Biochemist: Our target is an HTH gntR-type domain-containing protein, from a family of bacterial transcription regulators.

Its sequence: MNIAWNDSAPIYRQLKDKVVAMMLDGDLKAGEALPSVRQIAAEYQLNPITVSRAYQELADEELVEKRRGLGMYVTEGAREKLLASERDRFLKEEWPLVVERIQRLGLDFQKLVDRADKENK

The starting minibinder, 68 residues long: SARARLERKAEEYLAELEGWGVDDSHPAEAVAWAMFFDFVEDMGEEDLGLEADEVREFFAEWLRERRQ

In silico complex, binder last:
């Protein structure tokens, strides 16, 4: 796990967001173990309370679960839950703002789609 | 006993956390979560037959009593 901290949000939020991103990107899959709180605290020189806060929120959302004698693991269905939530939030909160800007700037929607296809190449 | 084992672990975890600067200014519940995550990592040596919430609540109550 490779994290660059910034001042835009509390550290525990940035850590949680990184773990969520890894789940969404497939870098951390269902049934895989998270690094321990001790490992993260030592690696990034963070107070264990801060790391614990991030892991507590992941557990409360059922994205990770305890496995006895083995640590904290990504739950089955975590990625699907996250994708559904992220799609809903994007479509309700972000996409309308993007559409408004596209219209205000007089941009051609089809040309924007074509541009995005070129960038994927 | 399960209680005696948990008390021994709580003492070990608190000492470790104090080395990181954890003290009485941190809410007992927050410290108990950190102790719980340490416990989960160590759990492989023992199976106490307890639910996760029971262990965390034990650490929280143990810490509150110690602070009195």
């Amino acid at each position: 796990m490779n994290i660059a901290w910034n001042d835009s949000a509390p550290i525990y939020r940035q850590l949680k967001d990184k773990v969520v991103a890894m789940m969404l990107d497939g870098d951390l899959k269902a049934g895989e173990a998270l690094p321990s709180v001790r490992q993260i605290a030592a690696e990034y020189q963070l107070n264990p309370i801060t790391v614990s806060r991030a892991y507590q929120e992941l557990a409360d959302e059922e994205l990770v679960e305890k496995r006895r004698g083995l640590g904290m693991y990504v739950t089955e269905g975590a990625r699907e839950k996250l994708l559904a939530s992220e799609r809903d939030r994007f479509l309700k909160e972000e996409w309308p703002l993007v559409v408004e800007r596209i219209q205000r700037l007089g941009l051609d929607f089809q040309k924007l789609v074509d541009r995005a296809d070129k960038e994927n190449k | 006993s399960a209680r005696a084992r948990l008390e021994r672990k709580a003492e070990e975890y608190l000492a470790e956390l104090e080395g990181w600067g954890v003290d009485d200014s941190h809410p007992a519940e927050a410290v108990a979560w950190a102790m719980f995550f340490d416990f989960v990592e160590d759990m492989g040596e023992e199976d106490l037959g307890l639910e996760a919430d029971e262990v965390r609540e034990f650490f929280a109550e143990w810490l509150r009593e110690r602070r009195q």

What does the site look like?

Structural biologist: The target's helices present nonpolar Val37, Pro48 and Ile49, along with Arg38, Ser52, Tyr55 and Gln56. Its strands contribute Lys66 and Met72, and its loops Ser36 and Arg68. Every structure and outcome here is computed, and none is measured.

Biochemist: Does the binder edit V22E improve the fit to the target?

Structural biologist: No, predicted binding worsens. A nonpolar loop residue becomes acidic, but neither version docks convincingly, so contacts cannot explain the decline. The start remains the working design.

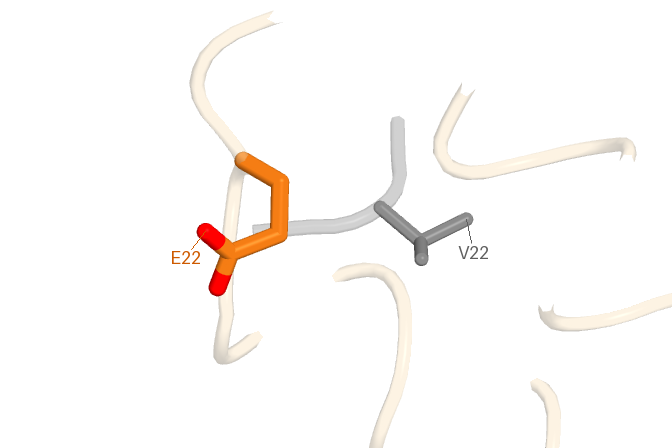
V22E, with the old binder overlaid on the new pose and no target residue near enough to draw; close-ups show old side chains gray, new ones orange and target residues blue. Here and below, any dashes link polar atoms that lie close in one sampled model; the text counts only contacts that most of the models share.

Biochemist: If we introduce M43L, should we expect a better binder?

Structural biologist: No, expect a decline. Branched leucine replaces flexible methionine in a loop, and the binder's placement stays uncertain, leaving no clear reason. Met43 stays.

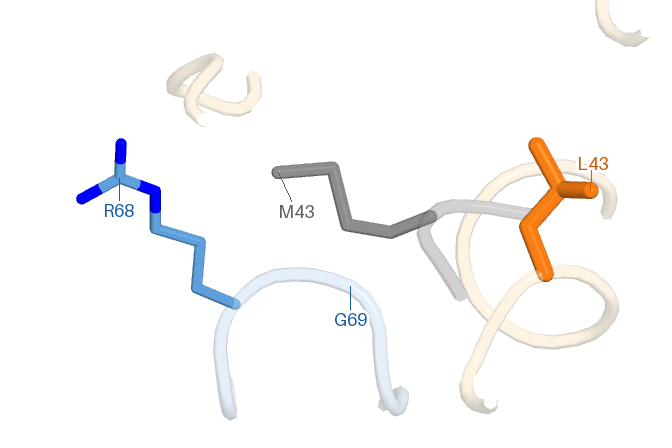
M43L beside target Arg68 and Gly69.

Biochemist: Would A34Y raise or lower binding?

Structural biologist: Lower it, the prediction says. A large aromatic replaces a methyl group in the binder's second helix. It may be too bulky, but neither version has a reliable pose to check. Ala34 stays.

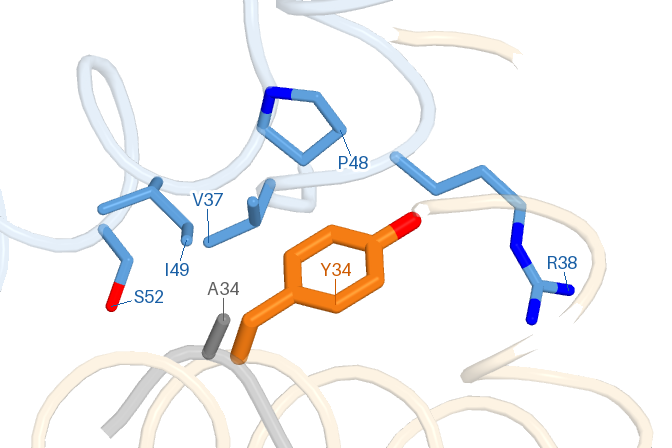
A34Y with target Val37, Pro48, Ile49 and Ser52.

Biochemist: Does F36Y make the surfaces more complementary?

Structural biologist: Yes, predicted binding improves, and the binder now adopts a credible pose. Tyr36, in its second helix, only grazes target Lys66. The added hydroxyl may suit that polar neighbour, though so faint a contact hardly explains the gain. F36Y enters the working design.

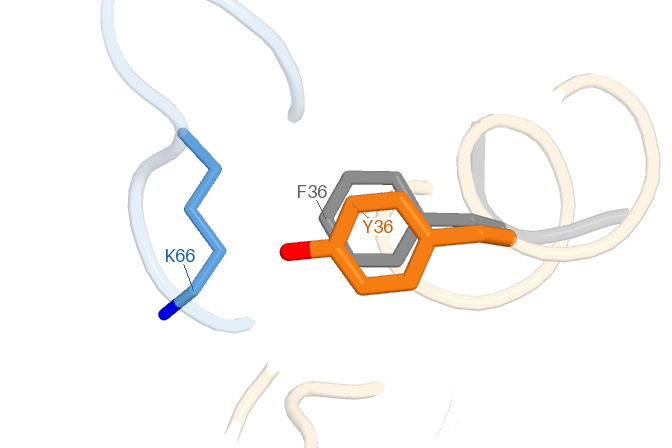
F36Y beside target Lys66.

Biochemist: Should we expect F37H, next door, to help?

Structural biologist: No, expect a steep decline. The binder's Phe37 nestles among target Val37, Ser52, Tyr55, Gln56 and Met72, and with histidine the docking becomes uncertain. A smaller, more polar ring probably fills this partly hydrophobic patch poorly.

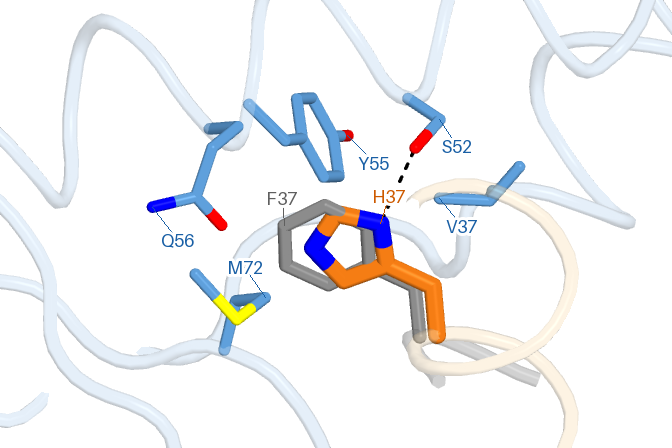
F37H among target Val37, Ser52, Tyr55, Gln56 and Met72.

Biochemist: Relative to the working design, which way would L17K move binding?

Structural biologist: Sharply down, in the prediction. Leu17, in the binder's first helix, rests against target Pro48, while the lysine version finds no dependable pose. Proline's nonpolar ring offers little to compensate a charge.

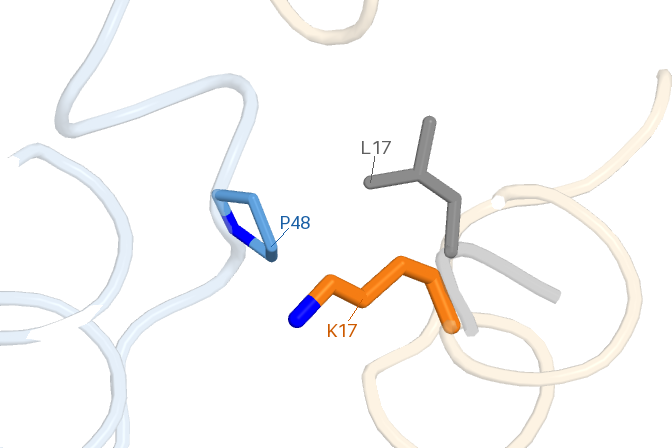
L17K beside target Pro48.

Biochemist: Does E45T improve the interface?

Structural biologist: No, predicted binding is about the same. Neither loop residue holds a lasting target contact. Elsewhere, binder Glu41 and Asp42 gain salt bridges to target Arg38, while packing on target Asn47 and Ile49 is reduced. These shifts may cancel, and the edit is not kept.

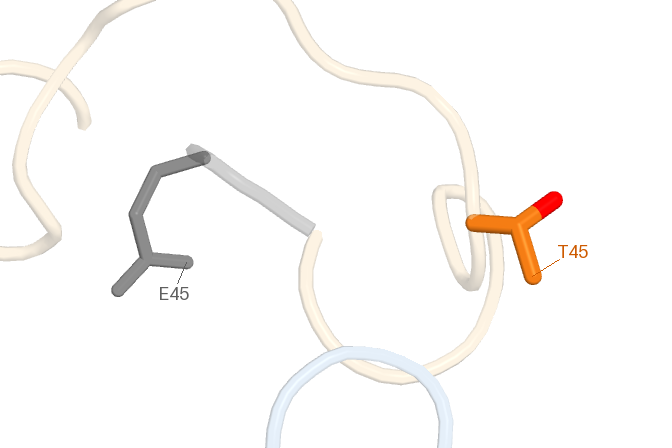
E45T, with the old binder overlaid on the new pose and no target residue near enough to draw.

Biochemist: If the next step is E41R, should the binder improve?

Structural biologist: No, expect a large decline. Glu41, in the second helix, lies against target Ser36, and with arginine the binder has no clear placement. The reversed charge may be repelled by nearby target Arg38.

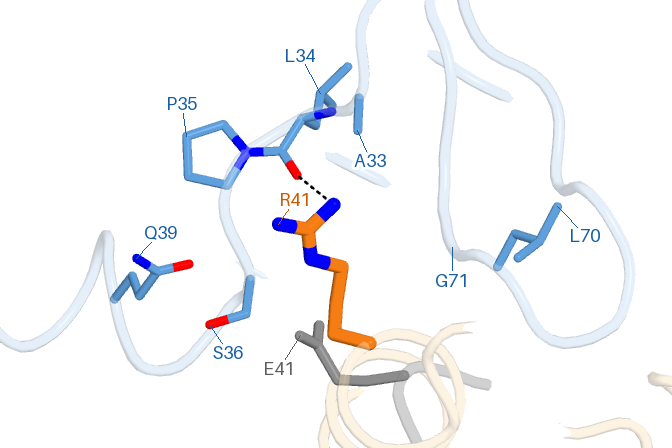
E41R with target Pro35, Ser36, Gln39 and Leu70.

Biochemist: Would L17Q strengthen or weaken binding?

Structural biologist: It is predicted to weaken it greatly. Glutamine replaces the leucine touching target Pro48, and the pose again becomes unreliable. Since a neutral polar residue fails as lysine does, the likely problem is lost hydrophobic packing.

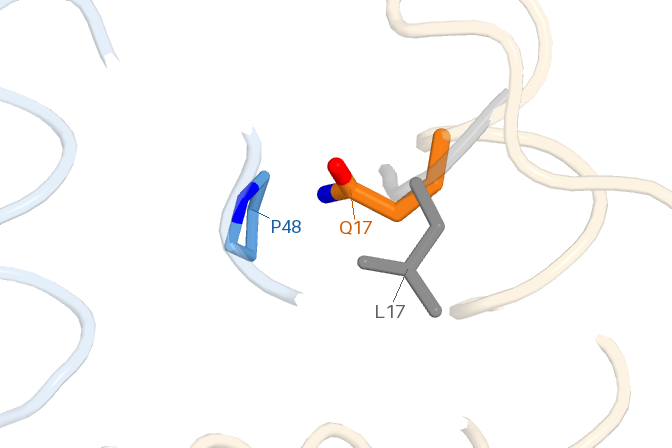
L17Q beside target Pro48.

Biochemist: Does D47Q give a better match?

Structural biologist: No, modelled binding worsens. Asp47, in a binder loop, packs against target Arg68 and forms a salt bridge with it. Glutamine lacks the charge for that pairing, which may be why docking turns doubtful. The working design still carries only F36Y.

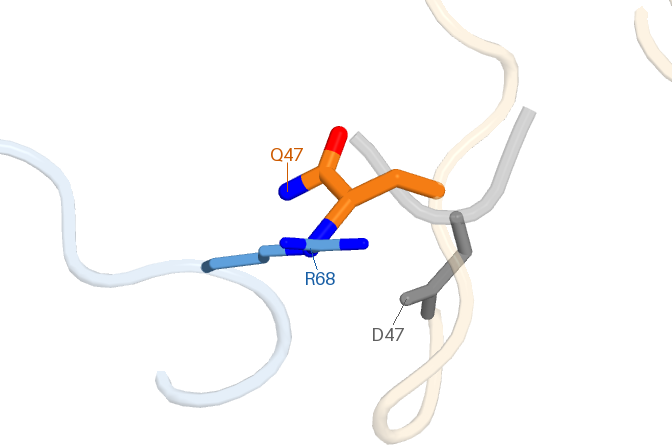
D47Q beside target Arg68.

Biochemist: Should we expect an improvement from W33L?

Structural biologist: Yes, improvement is expected. Tryptophan in the second helix contacts target Gln56, whereas leucine reaches both Ser52 and Gln56. Other contacts rearrange: binder Ala34 takes over from Val31 against target Ile49, and binder Trp20 trades target Asn47 for Ala42. The smaller side chain may let the helix seat better. W33L is carried forward.

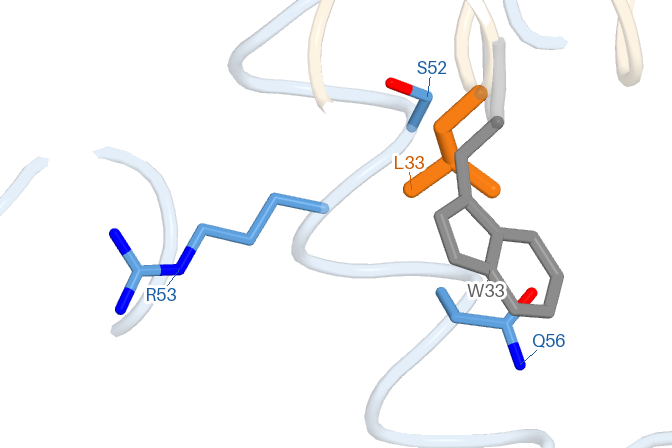
W33L with target Ser52, Arg53 and Gln56.

Biochemist: Would F37L raise or lower binding from there?

Structural biologist: Lower it substantially, by the prediction. Phenylalanine spans the target patch from Val37 to Tyr55 and Met72, but leucine yields no trustworthy pose. Together with the histidine result, this suggests the patch needs both hydrophobicity and a broad, flat ring.

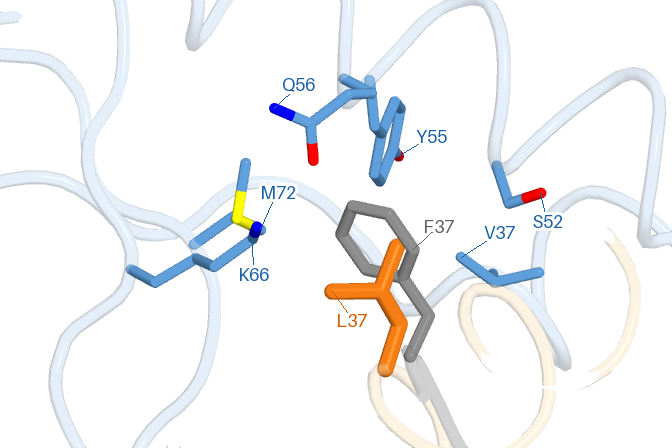
F37L among target Val37, Ser52, Tyr55, Gln56 and Met72.

Biochemist: Does D38F improve complementarity?

Structural biologist: Yes, predicted binding improves greatly. Asp38, in the second helix, packs against target Arg38 and makes a salt bridge to it. Phenylalanine gives up the bridge, keeps the packing and also reaches target Pro48. Binder Glu41 now touches target Val37 and hydrogen-bonds to its backbone. Covering arginine and proline with a ring is plausibly worth more than the charge pair. D38F joins the working design.

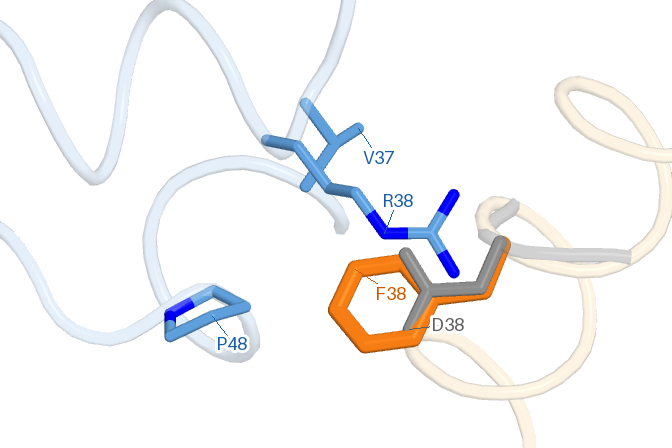
D38F with target Val37, Arg38 and Pro48.

Biochemist: If we add A34L, should the binder get better?

Structural biologist: No, expect a decline. Binder Ala34 touches target Ile49, and leucine adds Pro48. But binder Leu17 loses that proline, and Trp20 loses target Gln45 and Leu46. A new backbone hydrogen bond from binder Leu50 to target Arg68 apparently fails to compensate. Bulk here seems to displace neighbours, which would also fit the tyrosine result, so alanine stays.

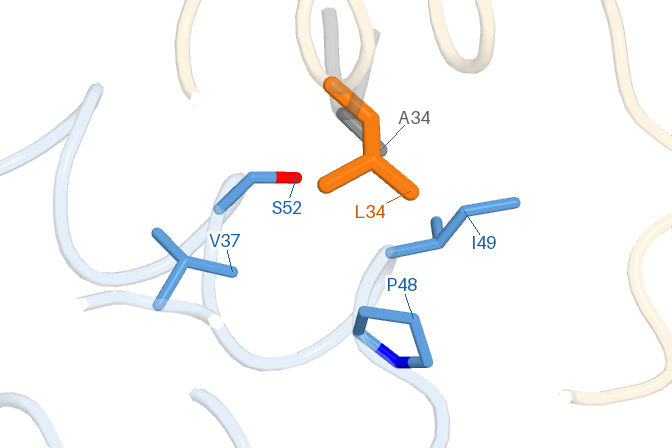
A34L with target Val37, Pro48, Ile49 and Ser52.

Biochemist: Would H26F push binding up or down?

Structural biologist: Neither, as predicted binding hardly moves. Either ring in this binder loop leans on target Ile49, which may explain the tie. Binder Val31 regains contact with that isoleucine without evident benefit. His26 stays.

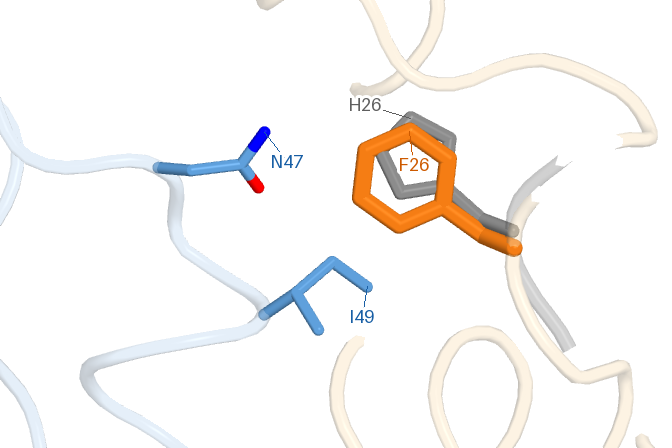
H26F beside target Asn47 and Ile49.

Biochemist: Does W20H improve the fit?

Structural biologist: No, computed binding is essentially unchanged. Trp20, in the first helix, covers target Ala41, Ala42 and the stretch from Gln45 to Pro48, while histidine retains only Pro48. The contacts don't explain why that loss costs so little. The working design keeps Trp20.

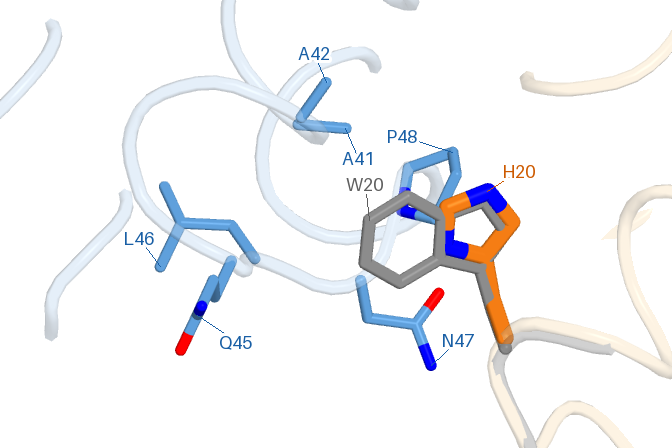
W20H with target Ala41, Ala42 and Gln45 through Pro48.

Biochemist: Should we expect a gain from M43E?

Structural biologist: No, expect no meaningful change. The binder's loop methionine just brushes target Gly69, and glutamate makes no persistent contact, so little interface seems at stake. That leaves the earlier decline with leucine unexplained. Met43 stays.

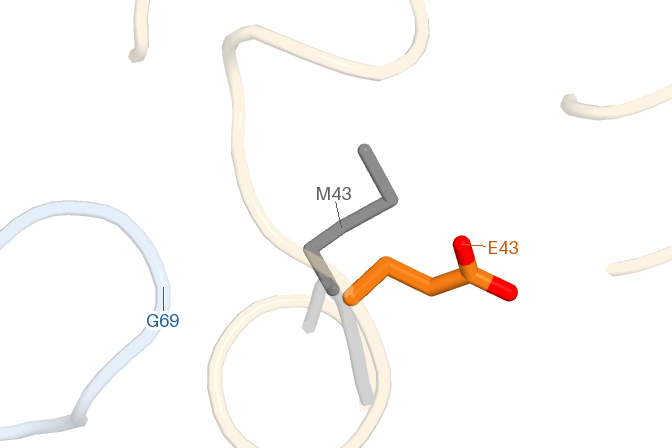
M43E beside target Gly69.

Biochemist: Which design comes out best overall?

Structural biologist: The one combining F36Y, W33L and D38F. It is predicted to bind far better than the start, with a confidently modelled interface.

Its sequence: SARARLERKAEEYLAELEGWGVDDSHPAEAVALAMYFFFVEDMGEEDLGLEADEVREFFAEWLRERRQ

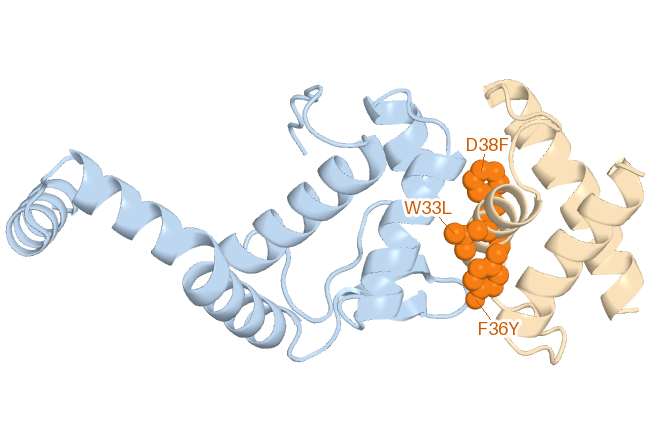
The final complex, with the target pale blue, the binder pale orange and the changed side chains Leu33, Tyr36 and Phe38 as orange spheres.

Biochemist: So what does this target want from a binder?

Structural biologist: The predictions favor a hydrophobic helical face with acidic residues alongside. On the binder's second helix, they favor phenylalanine at 37 for the target patch around Val37, Tyr55 and Met72, and another at 38 over target Arg38 and Pro48. Leucine suits 33, against target Ser52 and Gln56, small alanine suits 34, against target Ile49, and tyrosine suits 36, by target Lys66. The first helix should keep nonpolar Leu17 on target Pro48.

Around that core, binder Glu16, Glu41 and Asp42 pair with target Arg38, though only Glu41 is probed by an edit. Binder Asp47 also looks worth keeping, although its bridge to target Arg68 is not among the final contacts.

The edits tried at binder positions 20, 26 and 45 make little predicted difference. What the predictions disfavor is a polar residue at 17, bulk at 34, histidine or leucine at 37, arginine at 41 and loss of the acid at 47.